# Side-chain swaps in a nanobody against ClpS

The target was the ATP-dependent Clp protease adaptor ClpS from a Bacteroidota bacterium: MNEESGKKELSRQEKGNDDRGWSLILHNDDHHTFDFVIGSLMEVLDHSAEQAEQCAFIAHTKGKCLVKKGHRDALLHQQGELARKGLVVSMKS

The starting binder was a 114-residue nanobody: QVQLQESGGGLVQAGGSLRLSCAASGSNLKFYAMGWYRQAPGKQREFVAISLVASAFYAGSVKGRFTISRDNAKNTVYLQMNSLEPEDTAVYYCNVEKGSDQYWGQGTQVTVSA

This is the structural model for those sequences.
């Protein structure tokens, strides 16, 4: 007598498995105004004014600031957008 | 286009107070960031304080002693300087930012005697 329940092998979570827990890091460059950096963070990362202002100041005073955590593919896109504005941004896991 | 005039500098004894003002005139008088920098003899210009839309930030050396404020209707930024020390002696420059542009005043001298 055969059991009719075929269990598929555990489905792989291909999407998102390695993509979580990434961090986008803004680096100070001393070339851009606070207004430009804050505007860029609000536009690209959806920061509130308070969040963008704090991040810009931390980058200015500490040399870098973690500006967003999230999904790898989304952060890569946002990194590209910020880089096209002339900002120095990196990613780490 | 944009001109800035600082005022309120002068000579004061240590422990004293001064209030600097910076009035903007010209065209396109909406600014996101208005702030103060200073330059002591033989030193690089350094950040003092900035007033943003939601926040204000200060250099560590002046935090708790200096207060920045602004009156957007007058396009004027103020720096209240309390508990002044001889190390605060410098030319104080007003700075405003609009997009990628910066505008600077001519500076006002602050001298703090021991």
């Amino acid at each position: 007598m055969n059991e009719e329940s075929g269990k598929k092998e555990l489905s792989r979570q291909e999407k998102g498995n390695d993509d979580r827990g990434w961090s986008l890091i803004l680096h100070n460059d001393d070339h851009h105004t606070f207004d430009f950096v804050i505007g860029s963070l609000m536009e690209v990362l959806d920061h509130s004014a308070e969040q963008a202002e704090q991040c810009a100041f931390i980058a200015h005073t500490k040399g870098k600031c973690l500006v967003k955590k999230g999904h790898r593919d989304a952060l890569l896109h946002q990194q590209g957008e910020l880089a096209r504005k002339g900002l120095v941004v990196s990613m780490k896991s | 286009q944009v001109q800035l005039q600082e005022s309120g500098g002068g000579l004061v004894q240590a422990g004293g107070s001064l209030r600097l003002s910076c009035a903007a005139s010209g065209s396109n008088l909406k600014f996101y960031a208005m702030g103060w920098y200073r330059q002591a003899p033989g030193k690089q210009r350094e950040f003092v304080a900035i007033s943003l839309v939601a926040s204000a930030f200060y250099a560590g050396s002046v935090k708790g002693r200096f207060t920045i404020s602004r009156d957007n209707a007058k396009n004027t930024v103020y720096l209240q300087m309390n508990s002044l020390e001889p190390e605060d002696t410098a030319v104080y420059y007003c700075n405003v930012e609009k997009g990628s542009d910066q505008y600077w005043g001519q500076g006002t001298q602050v001298t703090v005697s021991a």

The site comprised the target's loop residue Thr33 and two helical stretches, one bearing Phe34, Asp35, Phe36 and Ile38, the other Ala49, Glu50, Glu53, Gln54 and Phe57. Numbering runs sequentially along each chain, not by an antibody scheme, and swapped residues always belong to the binder.

Every structure, gain, loss and tie described here was a computational estimate, not a measurement. Each variant was made from the running best, initially the starting design.

## Ile for Leu52, Asp for Glu97

This variant put isoleucine in place of Leu52, which lay against target Ile38 and Glu53, and aspartate in place of Glu97, which hydrogen-bonded to the backbone of target Phe34 and Asp35. In predicted binding, the advantage went to the running best by a wide margin. No reliable pose emerged. Aspartate may have been too short to reach that backbone, though either swap could have been responsible.

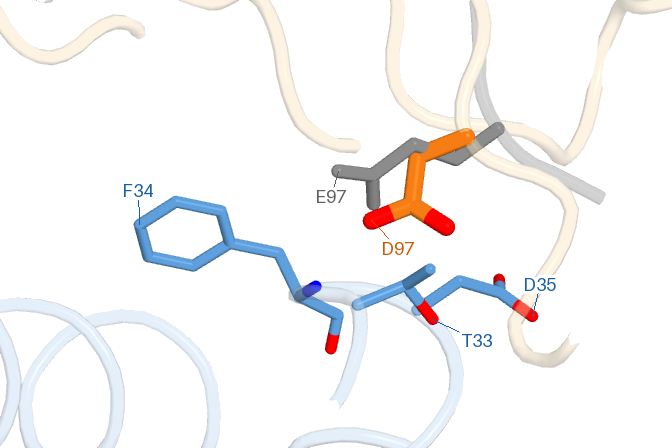
Aspartate (orange) in place of Glu97 (gray), laid onto the earlier pose beside target Thr33, Phe34 and Asp35 (blue). Throughout, dashed lines are the polar contacts of just the one model drawn; the text goes by what most predictions agree on, which may be fewer bonds.

## Met for Ser55, Asn for Phe57

CDR2 received methionine in place of Ser55, a hydrogen-bond partner of target Glu53, and asparagine in place of Phe57, which rested on target Glu53, Gln54 and Phe57. This binder was predicted to underperform the running best badly. It could not be placed with confidence, plausibly because both a hydroxyl and an aromatic ring were gone.

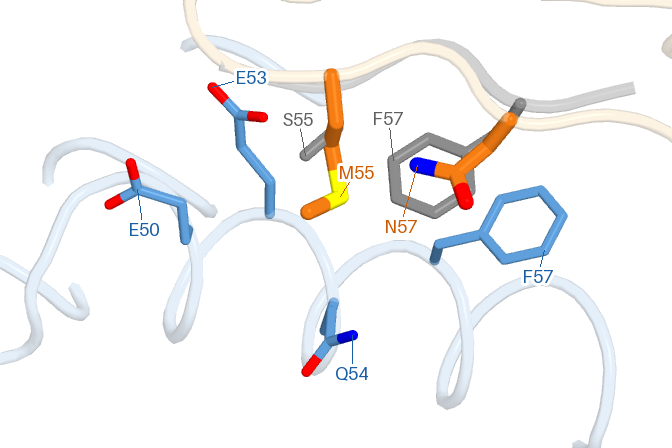
Methionine and asparagine in place of Ser55 and Phe57, near target Glu50, Glu53, Gln54 and Phe57.

## His for Val53, Lys for Gly99

Histidine went in place of Val53 and lysine in place of Gly99. Both old residues hydrogen-bonded through their backbones, Val53 to target Glu53 and Gly99 to target Thr33 and Asp35. There was reason to expect neither stronger nor weaker binding, and the running best stayed. Those bonds persisted, probably because they needed no particular side chain, although binder Glu97 lost its bond to target Asp35 and binder Gln102 its contact with target Thr33.

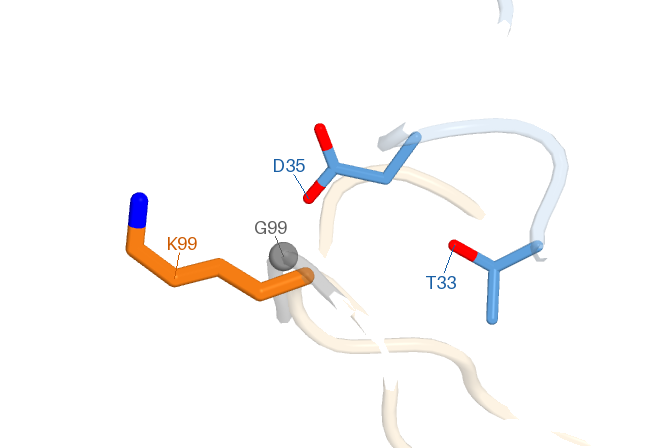
Lysine in place of Gly99, beside target Thr33 and Asp35.

## Ala for Tyr32, Pro for Ser100

Alanine in place of Tyr32 changed a CDR1 residue that touched target Asp35 and Ile38 and hydrogen-bonded to Glu53. Proline in place of Ser100 changed one that grazed target Thr33 and Phe36. The computed comparison was a tie, and neither swap was kept. Ala32 touched only target Asp35, and Pro100 brushed target Thr33, suggesting that the tyrosine mattered less than its contacts implied.

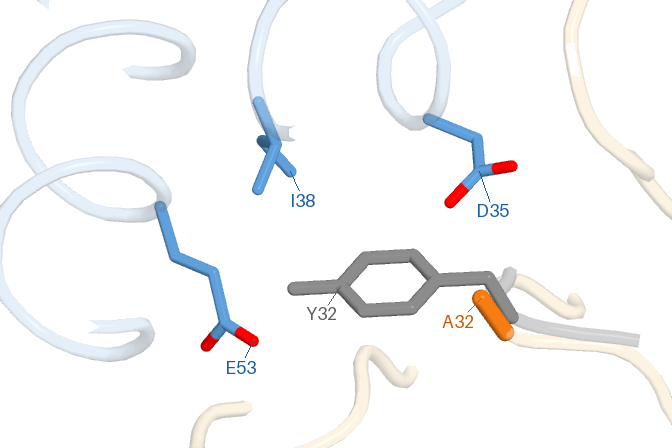
Alanine in place of Tyr32, with target Asp35, Ile38 and Glu53.

## Lys for Ser55, His for Phe57, Leu for Gly99, Thr for Asp101

CDR2 took lysine in place of Ser55 and histidine in place of Phe57, both contacts of target Glu53. CDR3 took leucine in place of Gly99 and threonine in place of Asp101, both beside target Thr33. The modelled binder fell far short of the running best. It had no dependable pose, and the loss could not be assigned among four swaps.

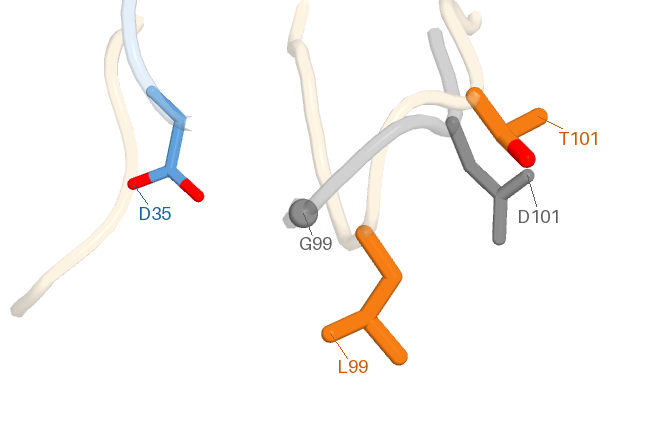
Leucine and threonine in place of Gly99 and Asp101, laid onto the earlier pose near target Asp35.

## Met for Glu97, Tyr for Lys98

This variant carried methionine in place of Glu97, which bonded to the backbone of target Phe34 and Asp35, and tyrosine in place of Lys98, which skimmed target Asp35. Much weaker binding was expected. The complex was left uncertain, but methionine lacks a carboxylate to accept hydrogen bonds from backbone amides, which offered one possible reason.

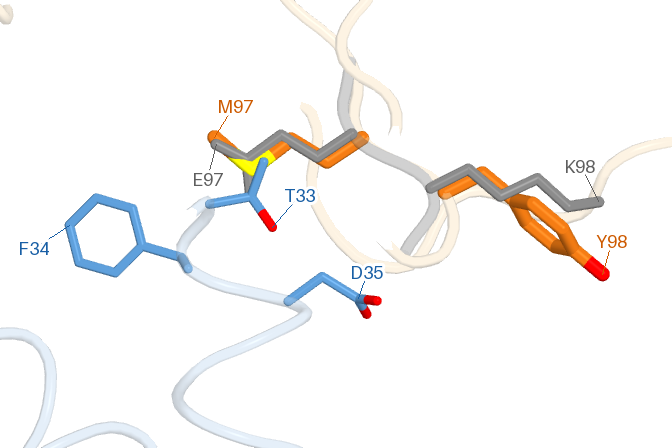
Methionine and tyrosine in place of Glu97 and Lys98, overlaid on the earlier pose with target Thr33, Phe34 and Asp35.

## Ala for Ile50, His for Gly99

Alanine went in place of Ile50, which leaned on target Phe34, and histidine in place of Gly99, whose backbone bonded to target Thr33 and Asp35. The predicted advantage lay heavily with the running best. No trustworthy pose was found. Position 99 had accepted lysine, so lost hydrophobic contact at position 50 was a reasonable but unproven suspect.

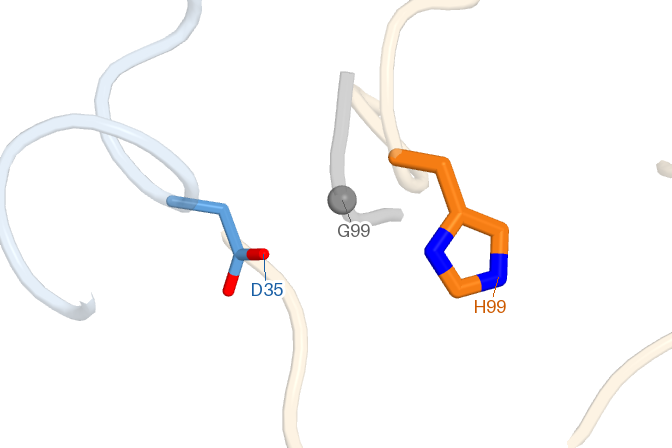
Histidine in place of Gly99, laid onto the earlier pose beside target Asp35.

## Phe for Leu52, Asn for Ser55

CDR2 received phenylalanine in place of Leu52, which touched target Ile38 and Glu53, and asparagine in place of Ser55, which bonded to target Glu53. This binder was predicted to outperform the running best by far, and replaced it.

Phe52 kept leucine's contacts and also reached target Phe34. Asn55 kept the bonds to target Glu53 and added one to the backbone of target Glu50. The larger ring may have covered the hydrophobic patch more fully, but this variant alone did not separate the two contributions.

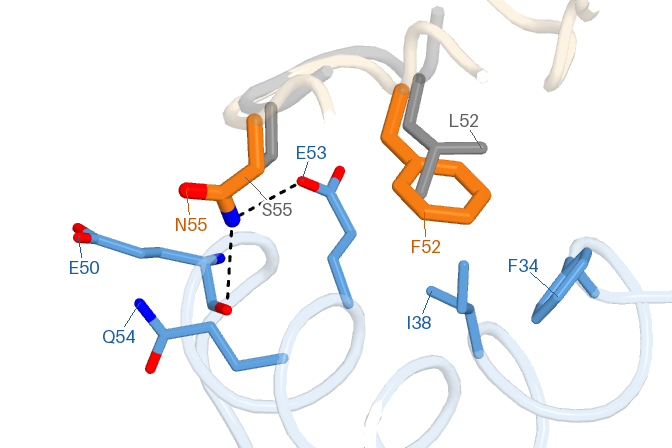
Phenylalanine and asparagine in place of Leu52 and Ser55, among target Phe34, Ile38, Glu50, Glu53 and Gln54.

## Met for Phe52, Pro for Ser100

The swaps were methionine in place of Phe52, which sat against target Phe34, Ile38 and Glu53, and proline in place of Ser100, at the edge of target Thr33 and Phe36. There was reason to expect much weaker binding. Both positions kept their partners, so the contacts did not explain it. Proline's earlier tolerance hinted that flexible methionine was a poor substitute for a flat ring.

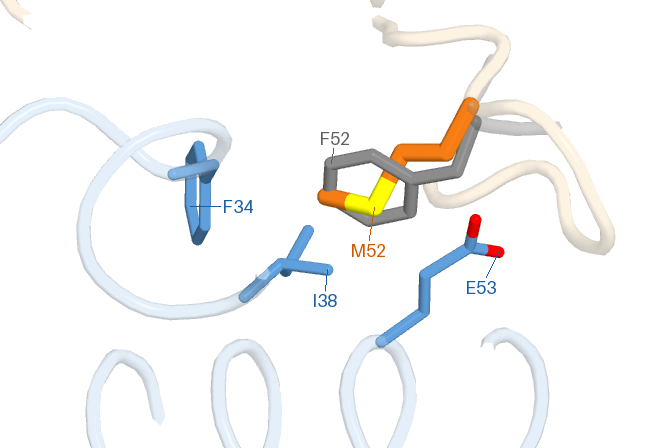
Methionine in place of Phe52, against target Phe34, Ile38 and Glu53.

## Trp for Phe52, Leu for Phe57

Tryptophan went in place of Phe52, over target Phe34 and Ile38, and leucine in place of Phe57, over target Gln54 and Phe57. Computed binding strongly favored the running best. The variant found no convincing placement. Tryptophan may have been too bulky, leucine too small, or both.

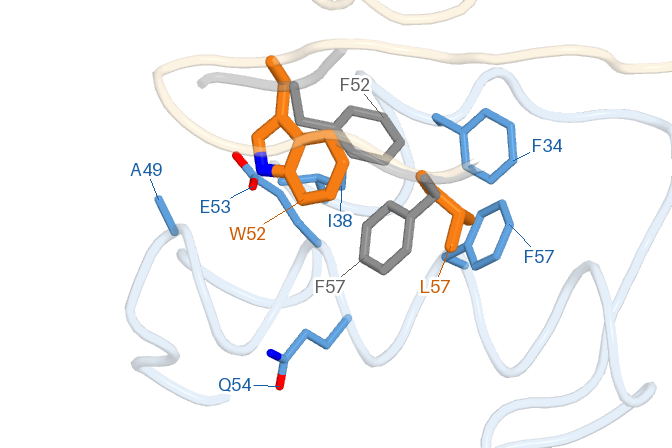
Tryptophan and leucine in place of Phe52 and Phe57, overlaid on the earlier pose with target Phe34, Ile38, Glu53 and Phe57.

## Ala for Phe31, His for Phe52, Phe for Tyr58, Asn for Glu97

Two contacts of target Phe34 changed, with histidine in place of Phe52 and asparagine in place of Glu97. Alanine also went in place of Phe31, which had no steady partner, and phenylalanine in place of Tyr58, which grazed target Phe57. This binder greatly underperformed the running best in the prediction. Its pose was unresolved, and a more polar ring at 52 or the missing carboxylate at 97 could have contributed.

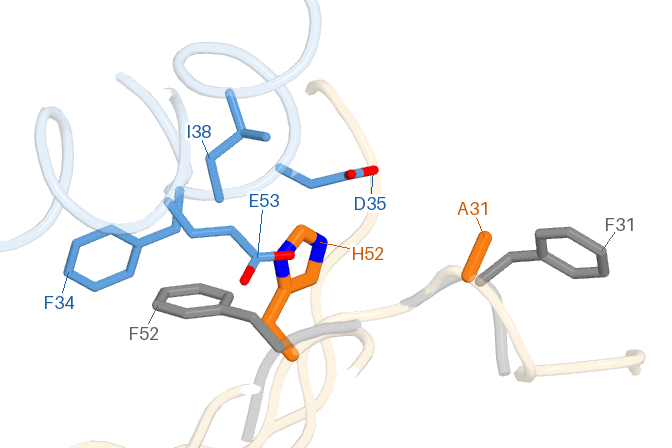
Histidine and alanine in place of Phe52 and Phe31, laid onto the earlier pose with target Phe34, Asp35, Ile38 and Glu53.

## Ala for Val53, Leu for Phe57

This variant had alanine in place of Val53, a backbone partner of target Glu53, and leucine in place of Phe57, which met target Glu53, Gln54 and Phe57. Binding was expected to be far weaker. No pose was reliable. Since position 53 had tolerated histidine, the lost ring seemed the likelier cause.

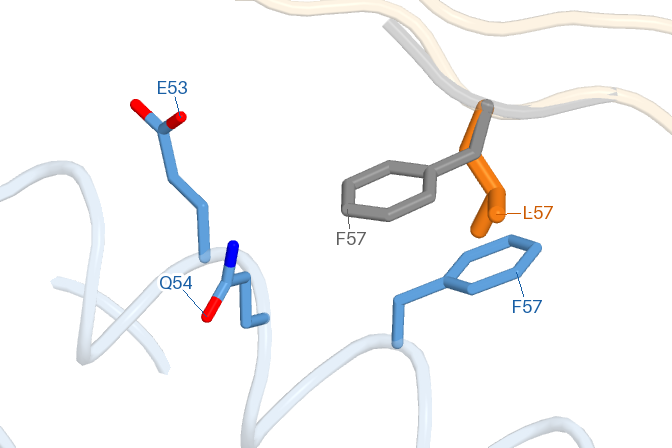
Leucine in place of Phe57, overlaid on the earlier pose beside target Glu53, Gln54 and Phe57.

## Trp for Phe31, Ile for Phe57

Tryptophan went in place of Phe31, which lacked lasting target contact, and isoleucine in place of Phe57, which lay on target Glu53, Gln54 and Phe57. The running best held a large predicted advantage. The variant's placement was uncertain. Like the leucine variants, it suggested that hydrophobicity alone was insufficient at position 57, although that position never changed by itself.

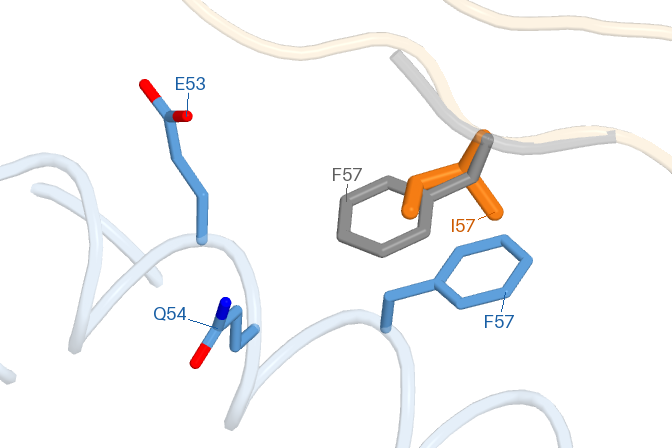
Isoleucine in place of Phe57, laid onto the earlier pose near target Glu53, Gln54 and Phe57.

## Thr for Ala33, Asn for Lys98

CDR1 took threonine in place of Ala33, which had no steady target contact, and CDR3 took asparagine in place of Lys98, which brushed target Asp35. This binder was predicted to outperform the running best, and both swaps were carried forward.

Binder Thr33 hydrogen-bonded to target Asp35, while Asn98 remained marginal. Binder Glu97 now pressed against target Asp35, bringing like charges close, and binder Phe57 lost contact with target Glu53. A hydroxyl donating to the carboxylate plausibly explained the gain, though it was not isolated.

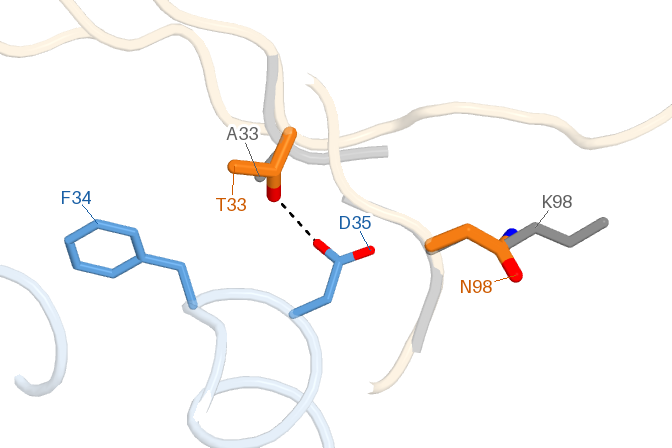
Threonine and asparagine in place of Ala33 and Lys98, with target Phe34 and Asp35.

## Ala for Tyr32, Ser for Asn55

Alanine went in place of Tyr32, by now without a steady target partner, and serine in place of Asn55, which bonded to target Glu50 and Glu53. Binding was expected to be about unchanged, and the running best stayed. Ala32 grazed target Asp35, and Ser55 bonded only to target Glu53. The bond to Glu50 thus looked dispensable, pointing to Phe52 as the source of the earlier large gain.

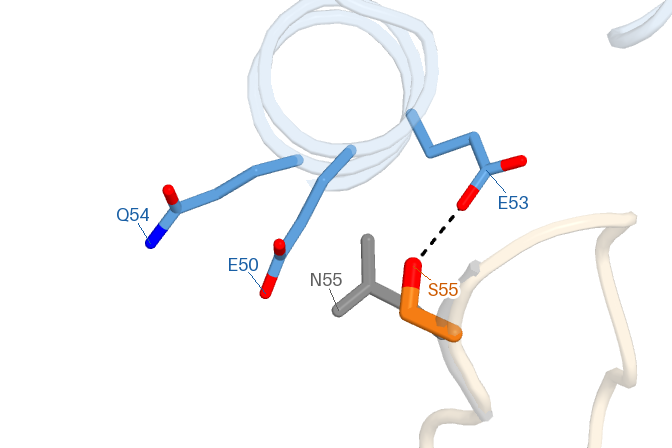
Serine in place of Asn55, beside target Glu50, Glu53 and Gln54.

## Ala for Tyr32, Ser for Asn55, Thr for Ala56, Gln for Ser100

Alanine in place of Tyr32 and serine in place of Asn55 recurred. With them came threonine in place of Ala56, which had no steady contact, and glutamine in place of Ser100, which skimmed target Thr33 and Phe36. The predicted advantage went to the variant, which became the running best.

Gln100 lay against target Phe36, Ser55 both bonded to and rested on target Glu53, and Thr56 made no lasting contact. Given the preceding tie, the gain appeared to depend on Thr56, Gln100 or both, with glutamine's longer reach the more visible explanation.

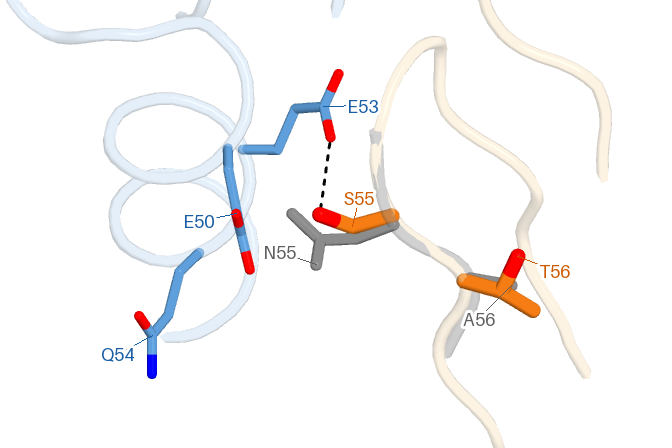
Serine and threonine in place of Asn55 and Ala56, near target Glu50, Glu53 and Gln54.

## Tyr for Phe52, Glu for Gly99

Tyrosine went in place of Phe52, on target Phe34, Ile38 and Glu53, and glutamate in place of Gly99, which bonded to target Thr33 and Asp35. The modelled binder performed far below the running best. It lacked a credible pose, perhaps because of a hydroxyl in the hydrophobic patch or an added negative charge beside target Asp35.

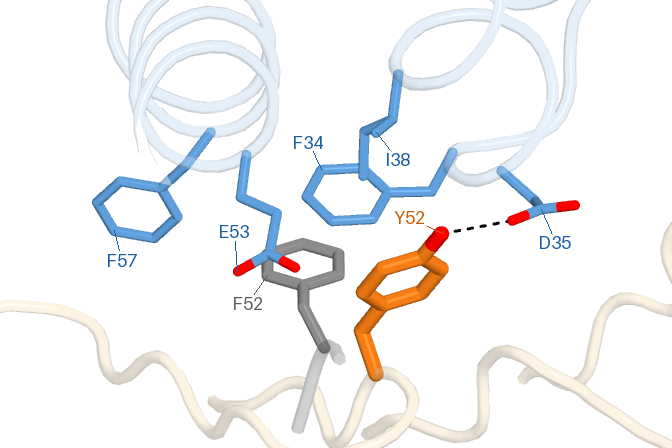
Tyrosine in place of Phe52, overlaid on the earlier pose with target Phe34, Asp35, Ile38, Glu53 and Phe57.

## Asn for Thr33, Asp for Ser55

The binder received asparagine in place of Thr33 and aspartate in place of Ser55, hydrogen-bond partners of target Asp35 and Glu53 respectively. There was reason to expect much weaker binding. Asn33 lost the bond and only brushed target Phe34, Asp35 and Ile38. Asp55 kept its backbone bond but set a negative charge beside target Glu53, and binder Ile50 lost contact with target Phe57. Lost hydrogen bonds and repulsion were both plausible causes.

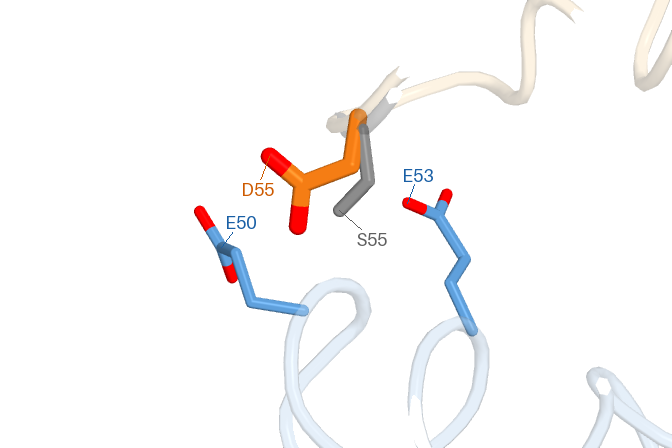
Aspartate in place of Ser55, beside target Glu50 and Glu53.

## Tyr for Ala54, Lys for Glu97

Tyrosine went in place of Ala54, which nestled against target Ala49 and Glu50, and lysine in place of Glu97, which bonded to the backbone of target Phe34 and Asp35. Predicted binding favored the running best by far. No dependable pose emerged. Tyrosine may have crowded the helix, and lysine, though opposite in charge to target Asp35, could not accept glutamate's hydrogen bonds.

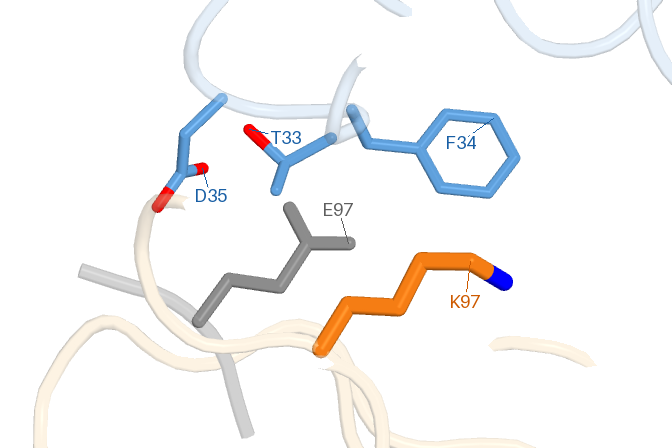
Lysine in place of Glu97, laid onto the earlier pose with target Thr33, Phe34 and Asp35.

## The resulting design and what the predictions favored

The best design overall carried Ala32, Thr33, Phe52, Thr56, Asn98 and Gln100, with position 55 back at serine. It was predicted to bind far better than the start, through a confidently modelled interface.

Its sequence was: QVQLQESGGGLVQAGGSLRLSCAASGSNLKFATMGWYRQAPGKQREFVAISFVASTFYAGSVKGRFTISRDNAKNTVYLQMNSLEPEDTAVYYCNVENGQDQYWGQGTQVTVSA

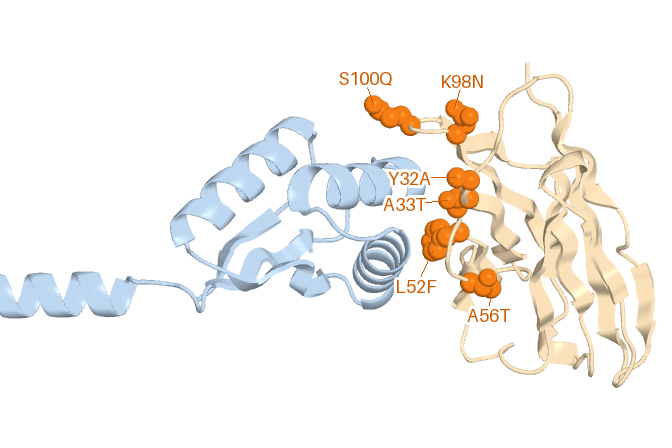
The whole final complex, with the target pale blue, the binder pale orange and side chains differing from the start as orange spheres.

The predictions favored a hydrophobic center, with binder Phe52 on target Phe34 and Ile38, binder Phe57 on target Gln54 and Phe57, and binder Phe47 and Ile50 alongside. Around it they favored neutral hydrogen-bond donors facing the acids: threonine at binder position 33 for target Asp35, and serine or asparagine at 55 for target Glu53, which the CDR2 backbone also held. Binder Glu97 engaged the target backbone despite the nearby like charge, and glutamine at 100 may have helped by reaching target Phe36.

The predictions argued against replacing binder Phe52, Phe57 or Glu97, shrinking Ile50, enlarging Ala54, or putting acids at 55 or 99, although each warning came from combined swaps. Binder positions 32, 53, 98 and 100 each accepted at least one alternative and appeared to leave more room for change.